A nanobody against Nocardia pyrroloquinoline quinone biosynthesis protein D

An asparagine, perched between a strand and a helix, marks this site on pyrroloquinoline quinone biosynthesis protein D from Nocardia. Around it lie acidic side chains and a hydrophobic patch. All structures and binding effects here come from a prediction model, so they are presumably reasonable guesses, but none has been measured.

Target sequence: MTVSEASVPRLRAGVRLARDAARGDLALLPEGVVVLNDTAAAVLALCDGSSSVGRIVERLAAEYDGVRMTDVSELLERLARRRVVALDG

Starting nanobody, numbered sequentially along its chain: QVQLVESGGGLVQPGGSLRLSCAASGFTLNTYEMYWVRQAPGKGPEWLSHMRGKGGTAKYTDSVKGRFTISRDNAKNTLYLQMNSLKPDDTAVYYCVASKLFGIAEYYWGQGTQVTVSS

At the start, the binder's CDR3 hydrogen-bonds to that asparagine, target Asn37, and sets Phe102 against the hydrophobic patch. Glu33 in CDR1 bonds to target Asp38 and Thr39, while Arg52 and Lys54 in CDR2 pair with target Asp38 and Asp65. Each candidate is built on, and compared with, the best design so far, called the reference.

The first candidate, Gly103Thr+Ile104Leu in CDR3, is predicted to bind better and becomes the reference. Thr103 keeps glycine's backbone bonds to target Asn37 and adds one through its hydroxyl. Leu104 retains target Val34 but leaves Arg78, Leu79 and Arg82, while binder Ala105 gains target Leu36. The added hydrogen bond may explain the gain, though neither substitution is tested alone.

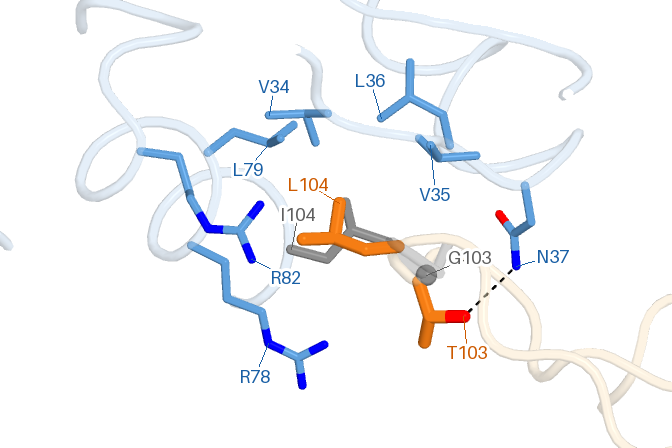
Gly103Thr and Ile104Leu near target Val34, Asn37 and Arg78, with old side chains gray, new ones orange and target residues blue. Throughout, dashed lines are the polar contacts of just the one model drawn; the text counts only contacts that most of the models share.

With Tyr35Asn+Leu104Ala+Tyr107Leu, spanning CDR1 and CDR3, predicted binding is far weaker, and the binder cannot be placed reliably. In the reference, Leu104 rests on target Val34, while the tyrosines only graze target Asp38 and Asn37. Shrinking all three may remove both packing and support for the loops.

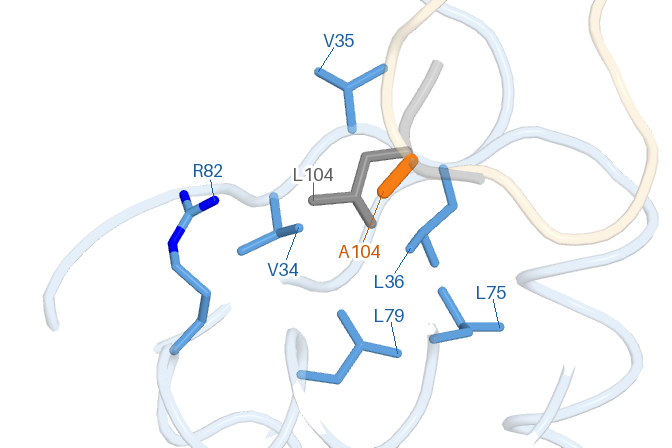
Leu104Ala with target Val34, Leu36, Leu75 and Leu79.

Ser99Ile+Phe102Met+Tyr107Phe, all in CDR3, is predicted to bind far worse. No dependable pose emerges, so only the old contacts offer clues. Isoleucine cannot make serine's hydrogen bond to target Asn37, and flexible methionine may poorly replace a ring seated against target Val43, Leu60 and Val67.

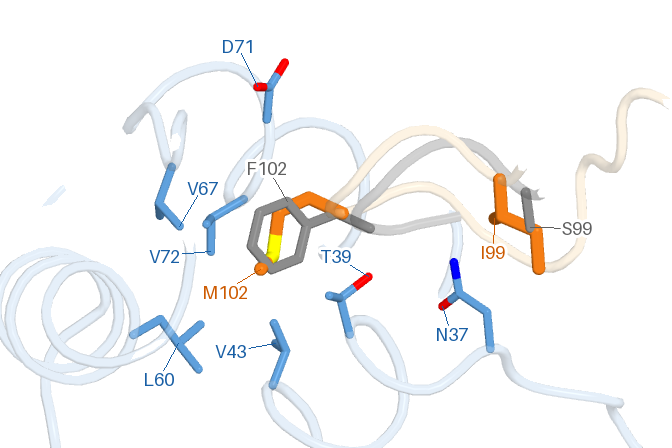
Phe102Met and Ser99Ile with target Asn37, Val43, Leu60 and Val67.

Glu33Asp+Tyr107His makes predicted binding much weaker, again leaving the pose uncertain. Glu33 bonds to the backbone of target Asp38 and Thr39 at the start of a helix, a natural place for a carboxylate. Aspartate may be too short to reach, although the substitution at peripheral Tyr107 could contribute.

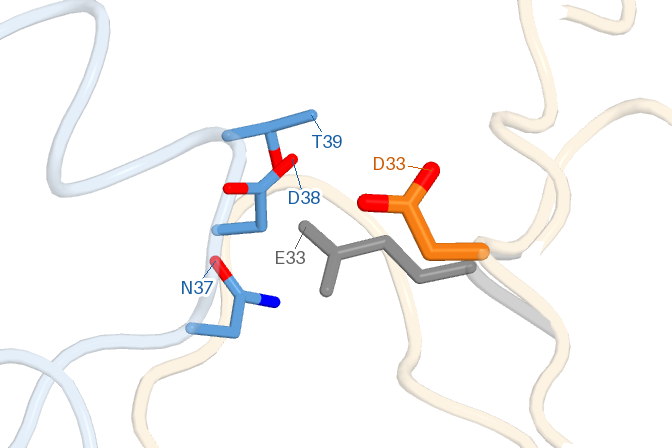
Glu33Asp, laid onto the reference pose, beside target Asn37, Asp38 and Thr39.

Leu101Gln in CDR3 gives stronger predicted binding and is carried forward. Glutamine lies against target Thr39 as leucine does, and its amide adds a hydrogen bond to the backbone of target Asp65, a plausible source of the gain. Elsewhere, binder His50 bonds to target Asp38 and binder Phe102 reaches target Tyr64, though binder Arg72 loses its salt bridge to Asp65.

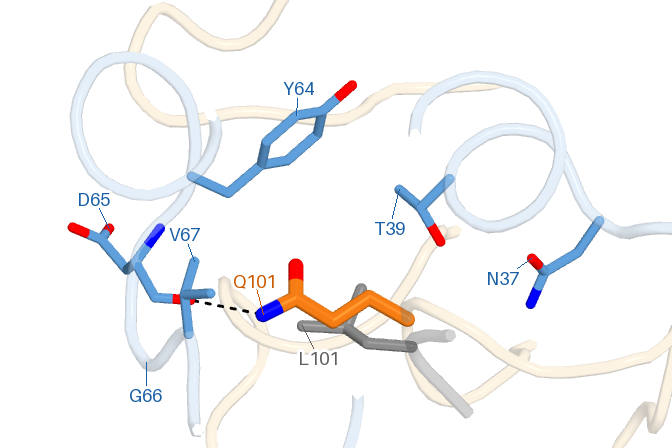
Leu101Gln with target Thr39, Tyr64 and Asp65.

For Gly55Arg+Ser99Asp+Thr103Gln, predicted binding is weaker. Arg55 in CDR2 finds no lasting partner, and Asp99 preserves the bond to target Asn37. Gln103 keeps only part of threonine's bonding to that asparagine, and binder Leu104 and Ala105 lose their packing on the target strand from Val34 to Leu36. That loosening probably matters.

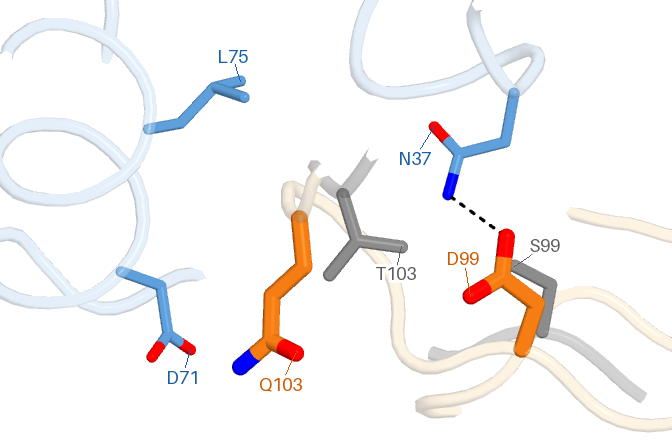
Thr103Gln and Ser99Asp with target Asn37, Asp71 and Leu75.

Gly55Arg+Ser99Asp+Ala105Pro is predicted to bind better, and all three substitutions enter the reference. Pro105 in CDR3 extends alanine's packing on target Val35 and Leu36 to Asn37, and may stiffen the loop. Asp99 still bonds to Asn37, Arg55 merely brushes target Ala62, and binder Lys59 gains a salt bridge to target Asp38 as His50 loses its bond there. Binder Thr103 also gives up some bonding to Asn37. Comparison with the previous candidate points to adding proline, keeping threonine, or both.

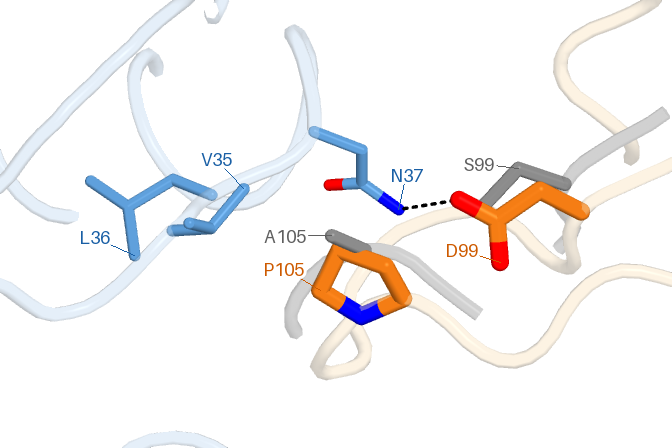
Ala105Pro and Ser99Asp with target Val35, Leu36 and Asn37.

Asn30Thr in CDR1 leaves predicted binding about the same and is not kept. Both small polar side chains touch and hydrogen-bond to target Asp65, so they appear interchangeable.

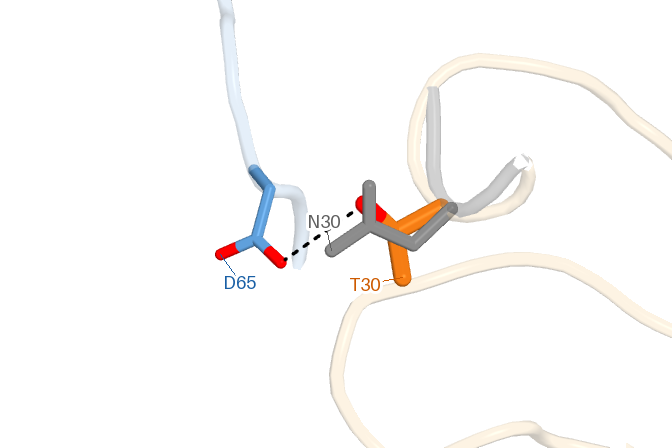
Asn30Thr beside target Asp65.

Predicted binding is far weaker with Glu33Met+Phe102Leu. Methionine still touches target Asn37 and Asp38 but makes none of glutamate's hydrogen bonds. Leu102 trades target Val43, Leu60 and Tyr64 for Asp71 and Val72, suggesting a poorer fit to the hydrophobic patch. Either loss could be responsible.

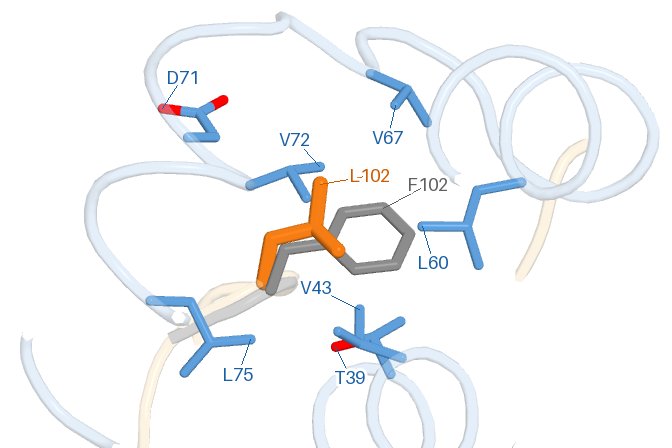
Phe102Leu among target Val43, Leu60, Val67 and Val72.

Asn30Leu+Asp99Asn is predicted to bind worse. Leucine cannot hydrogen-bond to target Asp65 and hardly meets it, while Asn99 lies against target Asn37 without aspartate's bond. Losing these polar links is the likely cost.

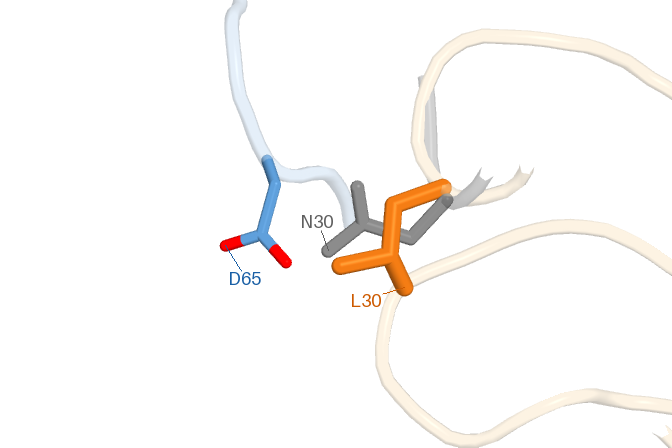
Asn30Leu beside target Asp65.

With Tyr35Phe, predicted binding is essentially unchanged, and the reference stands. The binder's tyrosine only skims target Asn37 and phenylalanine makes no persistent contact, so the hydroxyl seems dispensable.

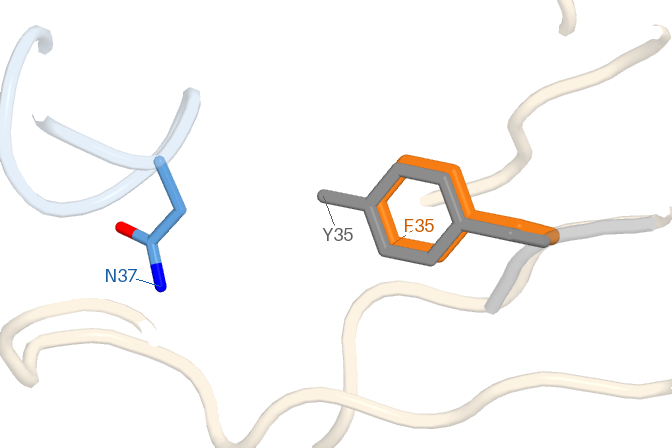
Tyr35Phe near target Asn37.

Gly53Ile in CDR2 is predicted to bind much worse. Either residue makes only glancing contact with target Glu63 and Tyr64, but the effects spread. Binder Asn30 loses its bond to target Asp65, and binder Glu33 its bond to the target Asp38 backbone. The branched side chain probably displaces the neighbouring loops, at a cost that a new salt bridge from binder Arg55 to Asp65 cannot repay.

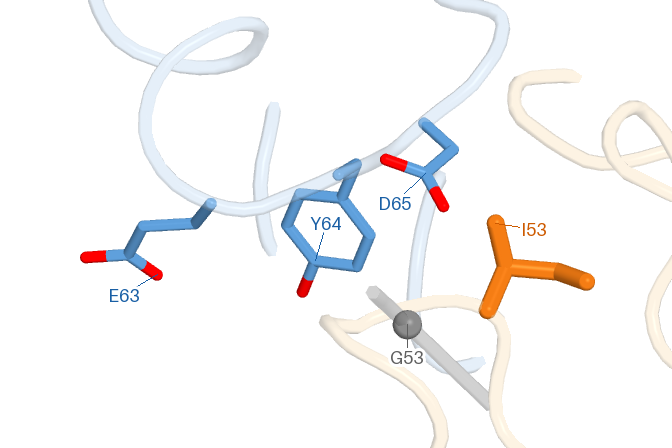
Gly53Ile with target Glu63, Tyr64 and Asp65.

Leu104Phe+Pro105Asp weakens predicted binding. Phe104 adds target Val34, Leu36 and Leu79 to leucine's contacts with Leu75 and Arg78, and Asp105 forms a salt bridge with that arginine. However, proline's packing along target Val35 to Asn37 disappears. That packing, or proline's rigidity, may be worth more than the additions.

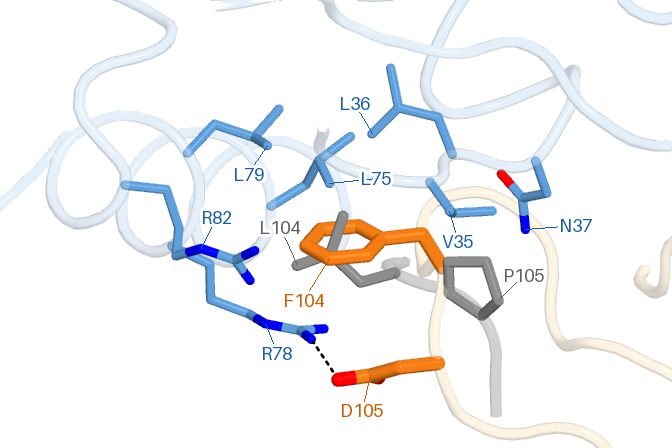
Leu104Phe and Pro105Asp with target Val35, Leu36, Leu75 and Arg78.

Glu33Asp+Arg52Ser+Phe102Tyr is predicted to bind far worse. The shorter Asp33 loses the hydrogen bonds to target Asp38 and Thr39, and Ser52 cannot replace arginine's salt bridge to Asp38. Tyr102 brings a hydroxyl to a largely hydrophobic spot and loses target Leu60 and Tyr64. All three could contribute.

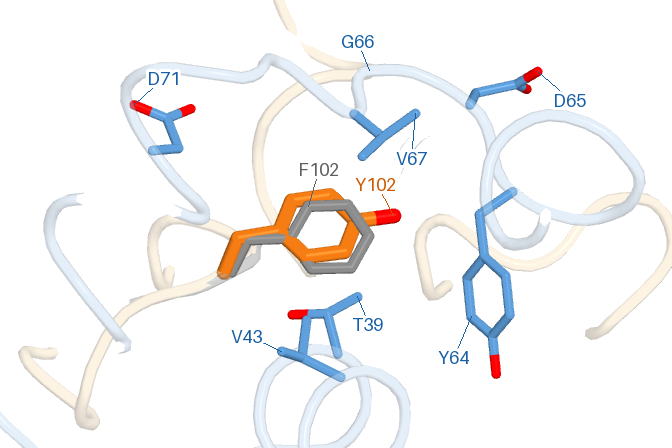
Phe102Tyr with target Thr39, Val43, Tyr64 and Val67.

Much weaker predicted binding follows Gly53Arg+Lys54Asp+Asp99Asn. Lys54 lies along target Glu63 to Asp65 and bonds to the backbone of target Ala61 and Glu63. Asp54 scarcely reaches this acidic stretch and is presumably repelled by it. Arg53 adds bulk with little contact, while Asn99 this time keeps the bond to target Asn37, so suspicion falls mainly on CDR2.

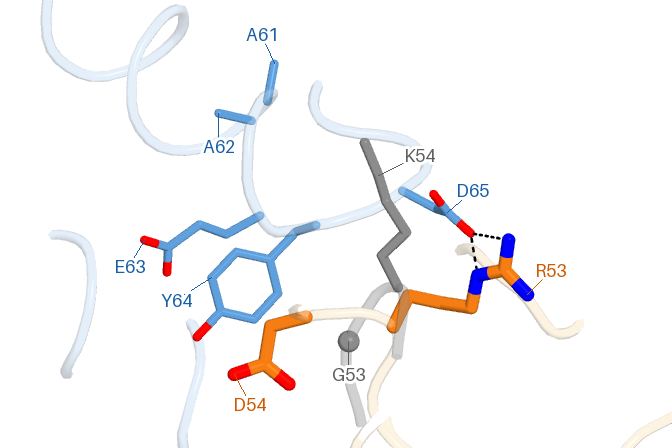
Lys54Asp and Gly53Arg with target Ala61, Glu63, Tyr64 and Asp65.

Arg55Gln+Asp99Glu+Pro105Ala is predicted to bind far worse. Position 55 has little contact to lose, and Glu99 still bonds to target Asn37, but Ala105 no longer holds the target strand. The links from binder Lys59 to target Asp38 and from binder Gln101 to target Asp65 also vanish. Since alanine packs adequately in earlier references, the longer Glu99 may share responsibility by shifting the loop.

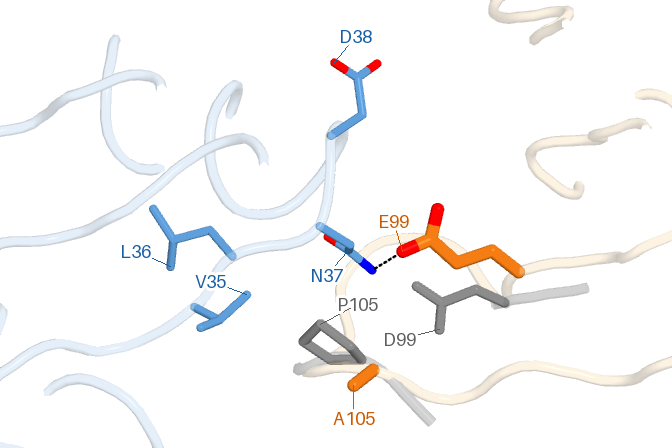
Pro105Ala and Asp99Glu with target Val35, Leu36, Asn37 and Asp38.

The best design overall is the seventh candidate, carrying Gly55Arg+Ser99Asp+Leu101Gln+Gly103Thr+Ile104Leu+Ala105Pro. It is predicted to bind far better than the start, with a confidently modelled interface.

Final sequence: QVQLVESGGGLVQPGGSLRLSCAASGFTLNTYEMYWVRQAPGKGPEWLSHMRGKRGTAKYTDSVKGRFTISRDNAKNTLYLQMNSLKPDDTAVYYCVADKQFTLPEYYWGQGTQVTVSS

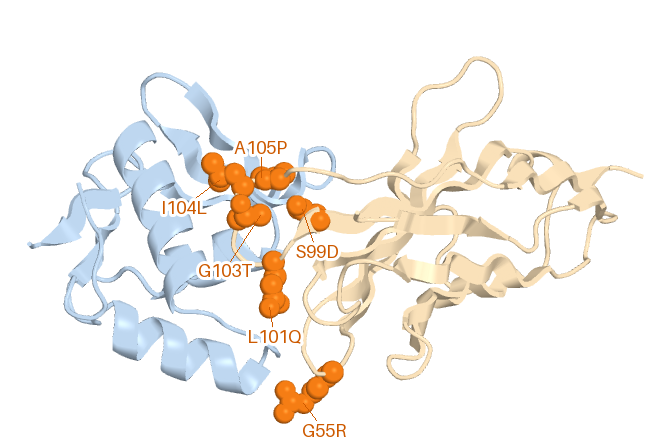
The final complex, with the target pale blue, the binder pale orange and side chains that differ from the start as orange spheres.

The predictions favor a binder that surrounds target Asn37 with hydrogen bonds, from Asp99 and the CDR3 backbone, and meets the adjoining helix with a full-length glutamate at 33. They favor phenylalanine at 102 on the hydrophobic patch, glutamine at 101 reaching the target Asp65 backbone, and Thr103, Leu104 and Pro105 together, with the proline against the target strand. The target's acidic residues appear best matched by positive side chains at binder positions 52, 54 and 59 and a small polar one at 30.

They disfavor bulk at binder position 53, and combinations that shorten or neutralize Glu33, replace Phe102, reverse the charge at 54 or pull CDR3 off the strand, even when new contacts appear elsewhere. The preferences for Gln101 and Gly53 rest on single substitutions, while most of the others are inferred from contacts and from substitutions made together.